# Sequence Changes at the Interface Between a Two-Helix Minibinder and a HEPN AbiU2-like Domain

## The complex and its contact site

The target was a HEPN AbiU2-like domain-containing protein from Enterobacterales, and the sequence shown may be one domain of it. The binder was a minibinder of 66 residues.

Target sequence: MPVFSPLQARWYLGSSPTAKKEIVMLKGFAHLFEKTKEHVAQVRNVKNTGFIDKAAMSCVYNRAIQLCALDAVIAQHRVEVGNRFNDLRGKSALHHKLLTKYKWPLAEIHSLTLSDVLLALHDELSLESLPAEASRILTSISREHPPVIFPDITDEEWNPEFAEKLLYNSVD

Starting binder sequence: PAEAEKWLEKLEKELSDISEKYPDFFIHTERYSPEEQKKIRKAYNADMESYNKKMSELMKFILANQ

The predicted pose of the binder on its target:
């Protein structure tokens, strides 16, 4: 319990300079990357201790970059359109982003796989198009790894609750 | 209201300061020994617990004055 983040506090106070929201919202991004990388490694059965397969670990890093880019796009949207009545928690921000971008029926949006989501948002997921802190961090990481990826994308690789806790500073 | 705004600004700065302490660690965790990782995570968790408690107190104040 706290139920609220700094973003929500600003909505209740009626004072919301965009630059301050953006700064506060993305301050946990490096920690989000670490959690995302650990989760992908676990899902993909890639060891991060002992004898490390460098190619497999690069696949883990590159997937984590993709997923954190997705989280940054979602976070930007949530900050821009959320309000005190609906702060667009969890997947609600993603679904609203797709709804406003494509006008698809909501039932269709709810049925999208992670692979579908990444494809649908491809034009917004380039690292240079992300918010400045996310762009800086992910670009730096991407330069350290060859561009190898796992050939498939599975829904289990992405846990949107990581962003909820780490970017919005919500505490369960 | 103006008091709550100043309080929130202090907490936002505190969160920003915490966030600036640890990014190299989180990006490159495998470069740290298990003992170093445990120490750093303990320090981070303590900083975040302190921040979250203060944020909870501020939100109680804001809601009580709605």
């Amino acid at each position: 319990m706290p139920v609220f983040s700094p973003l929500q506090a600003r909505w209740y106070l009626g004072s919301s300079p965009t630059a301050k929201k953006e700064i506060v919202m993305l301050k946990g991004f490096a920690h989000l990357f670490e959690k995302t990388k650990e989760h992908v490694a676990q899902v993909r059965n890639v060891k991060n201790t002992g004898f490390i397969d460098k190619a497999a670990m690069s696949c883990v890093y590159n997937r984590a970059i993709q997923l954190c880019a997705l989280d940054a796009v979602i976070a930007q949207h949530r900050v821009e359109v959320g309000n005190r009545f609906n702060d667009l928690r969890g997947k609600s921000a993603l679904h609203h982003k797709l709804l406003t971008k494509y006008k698809w029926p909501l039932a269709e949006i709810h049925s999208l796989t992670l692979s579908d989501v990444l494809l649908a948002l491809h034009d917004e997921l380039s690292l240079e198009s992300l918010p400045a802190e996310a762009s800086r961090i992910l670009t730096s990481i991407s330069r350290e790894h060859p561009p190898v990826i796992f050939p498939d994308i599975t829904d289990e690789e992405w846990n949107p609750e990581f962003a909820e806790k780490l970017l919005y500073n919500s505490v369960d | 209201p103006a008091e709550a705004e100043k309080w929130l600004e202090k907490l936002e700065k505190e969160l920003s300061d915490i966030s600036e302490k640890y990014p190299d660690f989180f990006i490159h965790t495998e470069r740290y020994s298990p003992e170093e990782q445990k120490k750093i995570r303990k320090a981070y968790n303590a900083d975040m617990e302190s921040y979250n408690k203060k944020m909870s107190e501020l939100m109680k104040f804001i809601l009580a004055n709605q």

Every structure and every outcome described here was computed by a prediction model; no binding was measured in an assay.

The site combined the target's N-terminal loop (M1 to S5) with helical surfaces that were partly nonpolar and partly charged. Helix 1 of the binder carried L8 against the target's P6, A9 and R10, with the binder's E5 and E12 both salt-bridged to R10. Further along, F26 lay against the target's A30, H31 and E34, I27 met A30, I137 and I141, and E30 paired with K37. From helix 2, R41 bridged the target's E34 and E38, Y44 reached H31, and M59, I62 and L63 covered F4, A9, Y12 and L13. Each step below changed the baseline, meaning the best design up to that point.

## The R10, Y12 and H31 contacts

The first step combined E9T on helix 1 with L63Q near the end of helix 2. Introducing the pair into the binder left its predicted affinity for the target essentially unchanged, and the baseline was kept. Position 9 only grazed the target's R10, before and after. At position 63, leucine had lain against the target's Y12, whereas glutamine rested on F4. One nonpolar contact was apparently exchanged for another of similar worth, although the two mutations were not tested apart.

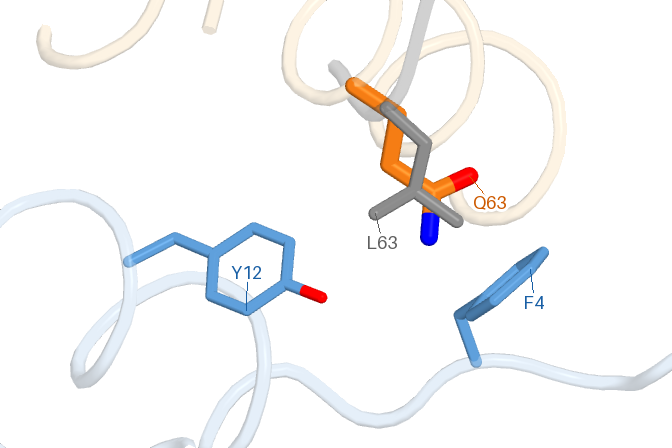
Close-up of L63Q with the target's F4 and Y12; the old side chain is gray, the new one orange and the target's residues blue. These views use one predicted model apiece and draw its polar contacts as dashes; the description keeps to bonds found in a majority of the models.

The second step paired F26I on helix 1 with Y44Q on helix 2. Together, F26I and Y44Q were a large predicted loss for binding, and they were not carried forward. In the baseline, F26 covered the target's A30, H31 and E34, while Y44 packed against H31 and hydrogen-bonded to it. The model gave no reliable placement for the new complex, so no replacement contacts can be described. Both mutations removed an aromatic ring beside H31, which may have contributed, but the step cannot divide the loss between them.

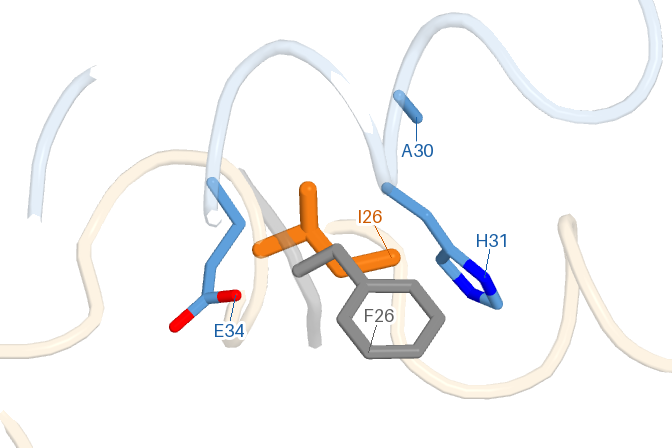
Close-up of F26I with the target's A30, H31 and E34.

## The I137 and E144 side of helix 1

The third step was P23L, in the middle of helix 1. The P23L variant's grip on the target was predicted to be tighter than before, and it became the new baseline. P23 had made only slight contact with the target's A30; L23 packed against I137. Nearby, the binder's E20 formed a salt bridge with R136, though it also sat close to the like-charged E133. Some contacts elsewhere were lost, including the hydrogen bond from Y44 to H31. The likeliest reason for the gain is that leucine offered a larger nonpolar side chain to a nonpolar isoleucine.

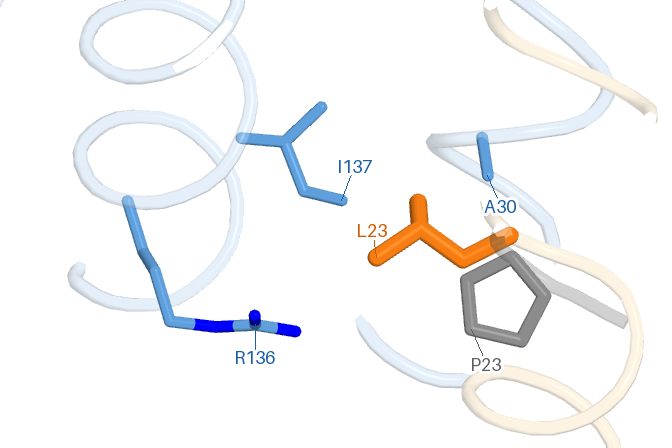
Close-up of P23L with the target's A30, R136 and I137.

The next step, R31K, exchanged one positively charged side chain for another on helix 1. When R31K was introduced, the complex with the target was predicted to be no different, and the baseline stayed. R31 had only a marginal contact with the target's E144 in this baseline, and K31 had no lasting one, while the binder's H28 moved against E144 instead. With so little contact at stake, a neutral result was unsurprising.

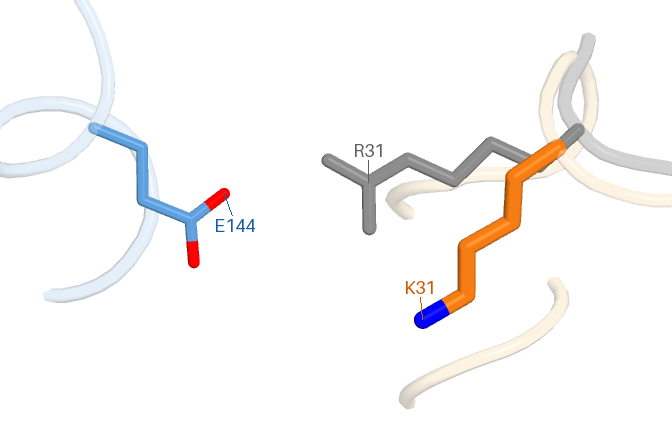
Close-up of R31K with the target's E144.

## The charged patch at E34 and the loop at F4

The fifth step joined two helix 2 mutations, R41L and M59D. The model said that this pair weakened the interface with the target, and it was set aside. R41 had been salt-bridged to the target's E34, and L41 made no steady contact. M59 had covered F4, A9 and Y12; D59 kept only F4, adding a hydrogen bond to its backbone. The salt bridge between the binder's E5 and the target's R10 also disappeared. Leucine cannot replace a positive charge beside glutamate, but the share owed to each mutation remains unknown.

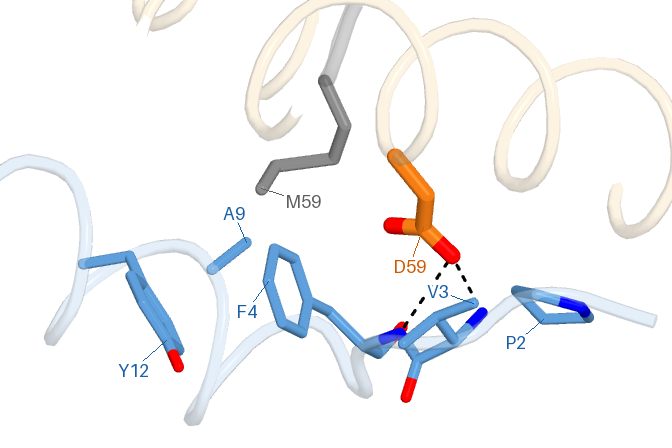
Close-up of M59D with the target's P2, V3, F4, A9 and Y12.

F26T then tested position 26 on its own. Introducing F26T into the binder decreased its predicted affinity for the target, so F26 was retained. Threonine still touched the target's A30 and H31 but no longer reached E34. R41 also lost its salt bridge with E34, while E12 and L15 gained contacts around P6. Threonine is smaller than phenylalanine and has no aromatic ring, so it probably filled this part of the surface less well.

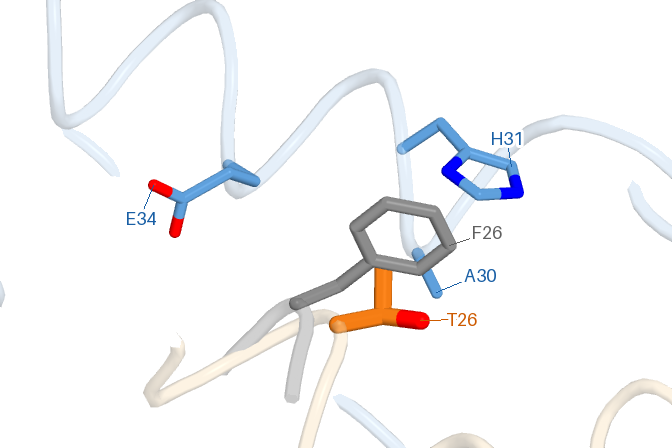
Close-up of F26T with the target's A30, H31 and E34.

## The P6 contact of helix 2

The following step, Y51F, removed a single hydroxyl group from helix 2. Y51F was a predicted gain for binding and was carried forward as the baseline. Y51 had made only glancing contact with the target's P6, whereas F51 packed firmly against it. The binder's E12 and L15 also came to rest on P6, and E12 touched L26. A plausible reason is that the less polar phenylalanine ring suited the nonpolar proline better.

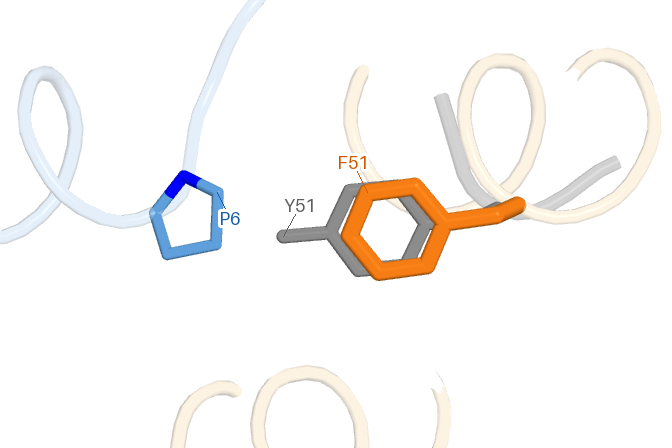
Close-up of Y51F with the target's P6.

## The K37 to Y61 surface

Two neighbors on helix 1 changed together in the next step, E30W and R31Q. The grip of the E30W and R31Q variant on the target was predicted to be tighter than before, and the pair entered the baseline. E30 had held the target's K37 through a salt bridge and Y61 through a hydrogen bond, with further packing on I52 and Y61. W30 gave up those polar links and spread over K37, E38, A41, N48, M57, V60 and Y61. At position 31, the salt bridge from arginine to E144 was lost, and H28 packed against E144. The broad aromatic surface of tryptophan may explain the gain, but the two mutations were never separated.

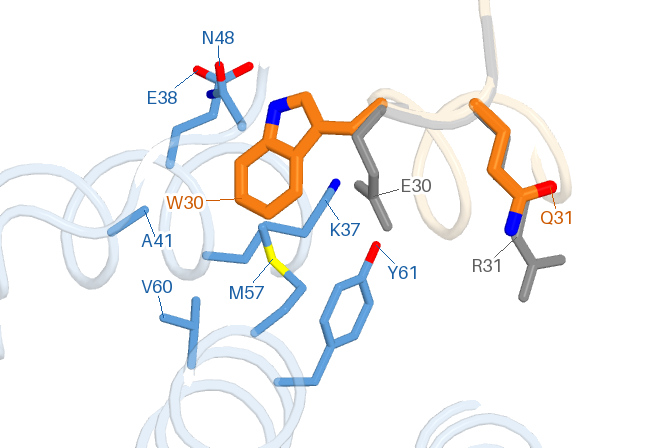
Close-up of E30W and R31Q with the target's K37, E38, A41, N48, M57, V60 and Y61.

## Positions 23, 26 and 27 on helix 1

L23G returned to the position that faced the target's I137. When L23G was introduced, the complex with the target was predicted to be much weaker, and the baseline was unchanged. G23 barely met A30 and left I137, though the binder's I27 moved onto I137. The salt bridge between E20 and the target's R136 was lost as well. Glycine has no side chain with which to cover a nonpolar neighbor, which probably accounts for much of the loss.

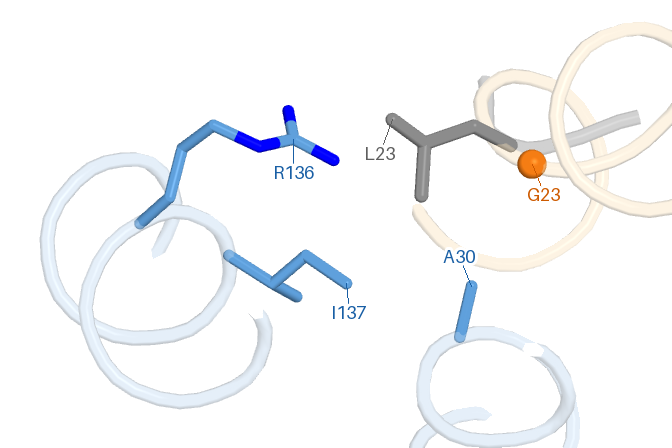
Close-up of L23G with the target's A30, R136 and I137.

The next step trimmed two adjacent side chains, F26A and I27V. The model said that this pair greatly weakened the interface with the target, and neither mutation was kept. A26 stayed near the target's A30 and E34 but lost H31, while its backbone hydrogen bond to K37 survived. V27 kept the contacts of I27 with Y61 and I141. The binder's Y22 moved toward H31 and E34, apparently without making up for the change. The loss of the aromatic ring at position 26 is the more visible difference, yet the pair leaves the blame unassigned.

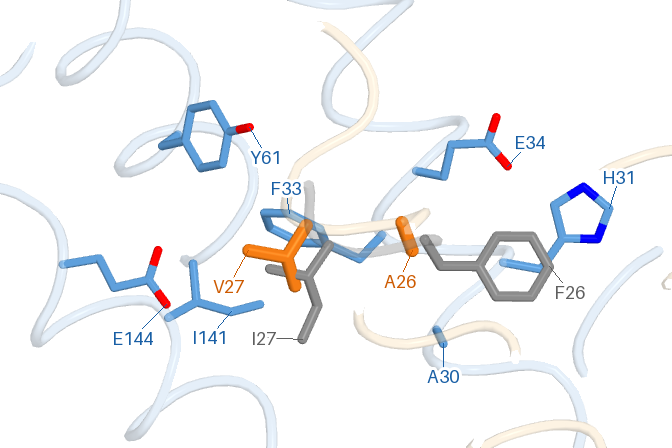
Close-up of F26A and I27V with the target's A30, H31, F33, E34, Y61, I141 and E144.

L23I replaced leucine with its isomer. Introducing L23I into the binder left its predicted affinity for the target about the same, and L23 stayed in the baseline. Both side chains packed against the target's I137, while a hydrogen bond from the binder's Q66 to the backbone of Y12 was lost. The two residues are similar in size and polarity, which fits the neutral result.

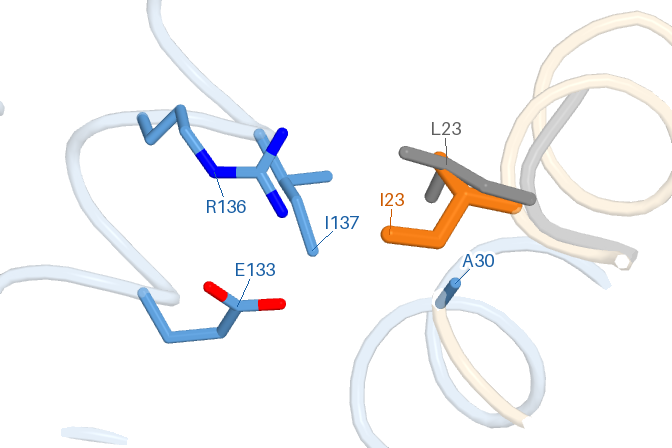
Close-up of L23I with the target's A30, E133, R136 and I137.

A further step repeated L23I alongside A2E, near the start of helix 1. A2E with L23I was predicted to be binding-neutral, and the baseline held. Neither A2 nor E2 had a steady contact with the target. I23 touched A30, E133, R136 and I137 only lightly this time, and I27 packed on I137. That second isoleucine contact may have offset the looser fit at position 23.

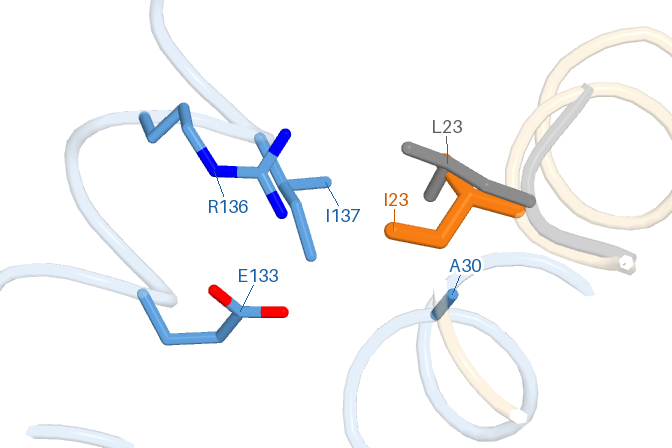
Close-up of L23I, from the variant that also carried A2E, with the target's A30, E133, R136 and I137.

## The outward faces and the C-terminal end

A46K placed a long, positively charged side chain on helix 2. The A46K variant's grip on the target was predicted to be neither clearly tighter nor looser than before, and the baseline was retained. Neither residue met the target steadily, so the position appeared to lie outside the working interface.

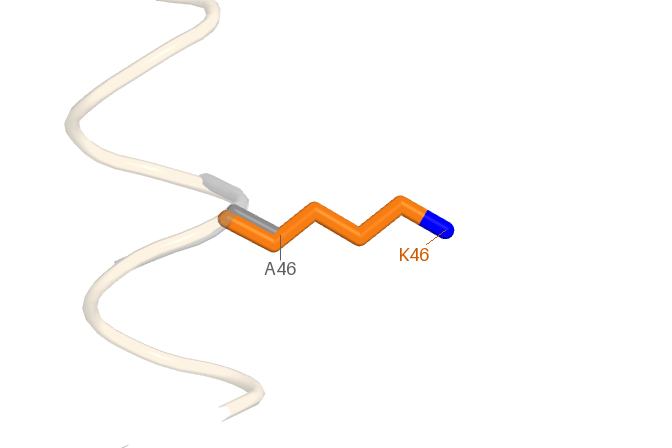
Close-up of A46K, where no target residue is close enough to be drawn.

Q66L changed the last residue of the binder. When Q66L was introduced, the complex with the target was predicted to be much the same, and Q66 stayed. The glutamine side chain had hydrogen-bonded to the backbone of the target's Y12; leucine packed against Y12 instead. A polar contact seems to have been traded for a nonpolar one of comparable value.

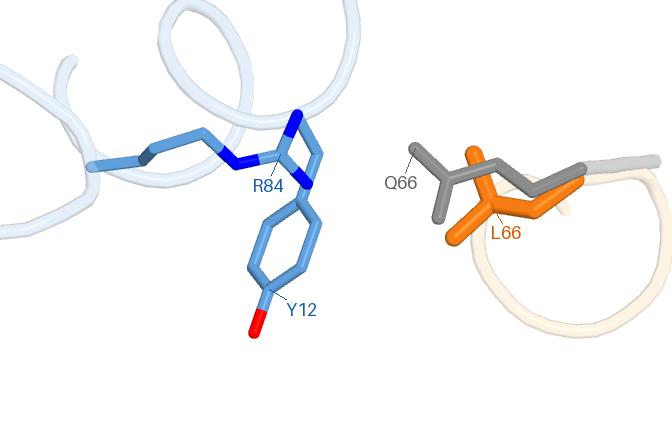
Close-up of Q66L with the target's Y12 and R84.

S19F put a large aromatic residue on helix 1. The model said that S19F weakened the interface with the target, and the baseline was kept. S19 had hydrogen-bonded to the backbone of the target's L26, whereas F19 packed on I137. The binder's M48 also lost its contact with K27, and Q66 its bond to Y12. Phenylalanine's side chain cannot form the hydrogen bond that serine made, and the new nonpolar contact apparently did not compensate.

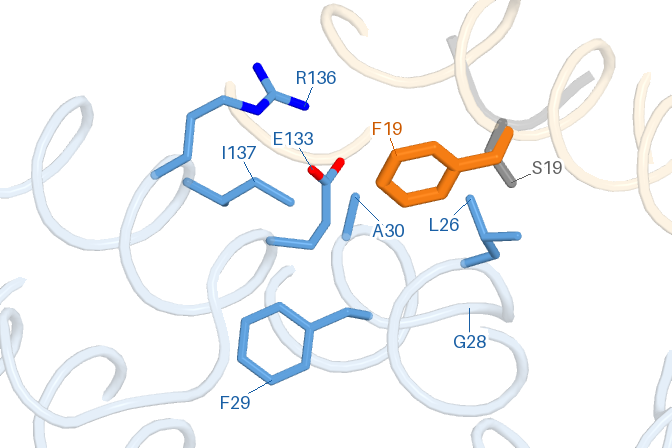
Close-up of S19F with the target's L26, G28, F29, A30, E133, R136 and I137.

The last step, D17E, lengthened an acidic side chain on helix 1. Introducing D17E into the binder left its predicted affinity for the target unchanged, and the baseline stood. Neither residue had a steady contact with the target, and the charge was the same.

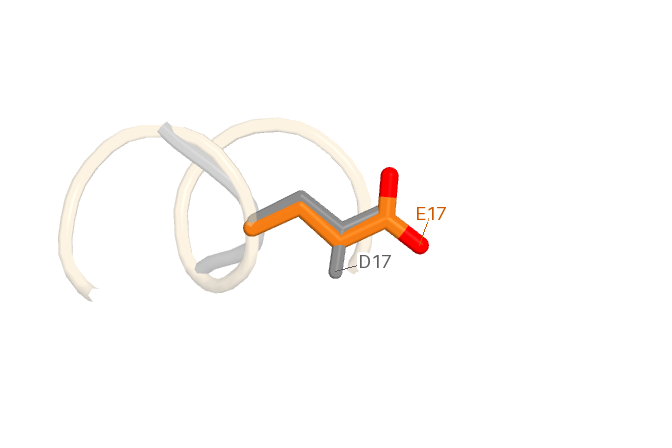
Close-up of D17E, where no target residue is close enough to be drawn.

## The final complex

The best design overall was therefore the starting binder with P23L, Y51F, E30W and R31Q. It was predicted to bind far better than the start, and the model was confident in its interface.

Final binder sequence: PAEAEKWLEKLEKELSDISEKYLDFFIHTWQYSPEEQKKIRKAYNADMESFNKKMSELMKFILANQ

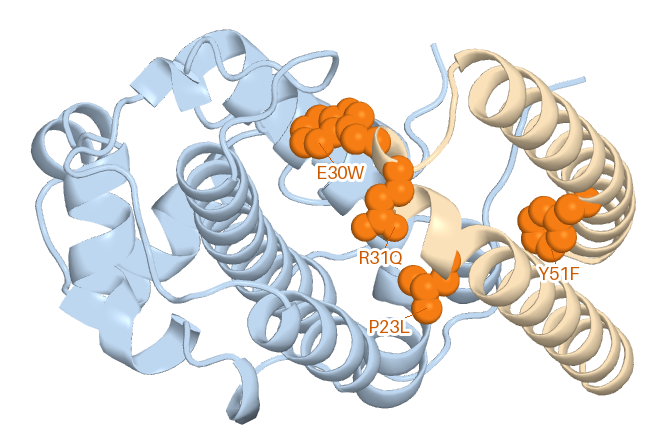
The whole final complex, with the target in pale blue, the binder in pale orange and the side chains that differ from the start as orange spheres.

## What this target favors in a binder

The predictions favored a nonpolar, branched side chain at binder position 23, facing the target's I137. Leucine and isoleucine ranked alike, proline ranked lower, and glycine was much worse. Position 26 favored phenylalanine against A30, H31 and E34: threonine alone cost affinity, and the variants with isoleucine or alanine fell much further, though each carried a second mutation. Position 51 favored phenylalanine over tyrosine beside P6.

At position 30, tryptophan across the K37 to Y61 surface looked better than glutamate, with the caution that R31Q came with it. Position 19 favored a small polar residue able to hydrogen-bond to the target's backbone near L26; a bulky aromatic there was unfavorable.

On helix 2, keeping R41 near E34 and E38 and M59 over F4, A9 and Y12 was the safer choice, since losing both together was costly. The acidic residues E5 and E12 matched the target's R10, but neither was varied, so their importance is only inferred from their contacts.

Positions 2, 17 and 46 tolerated the changes tried and offered little direct contact. Position 66 accepted either glutamine or leucine, and position 63 appeared similarly tolerant, though L63Q was tested only with E9T. Overall, the predictions favored nonpolar and aromatic surface along helix 1 and at position 51, with charges kept where the target offers an opposite one. They advised against shrinking the side chains at positions 23 and 26.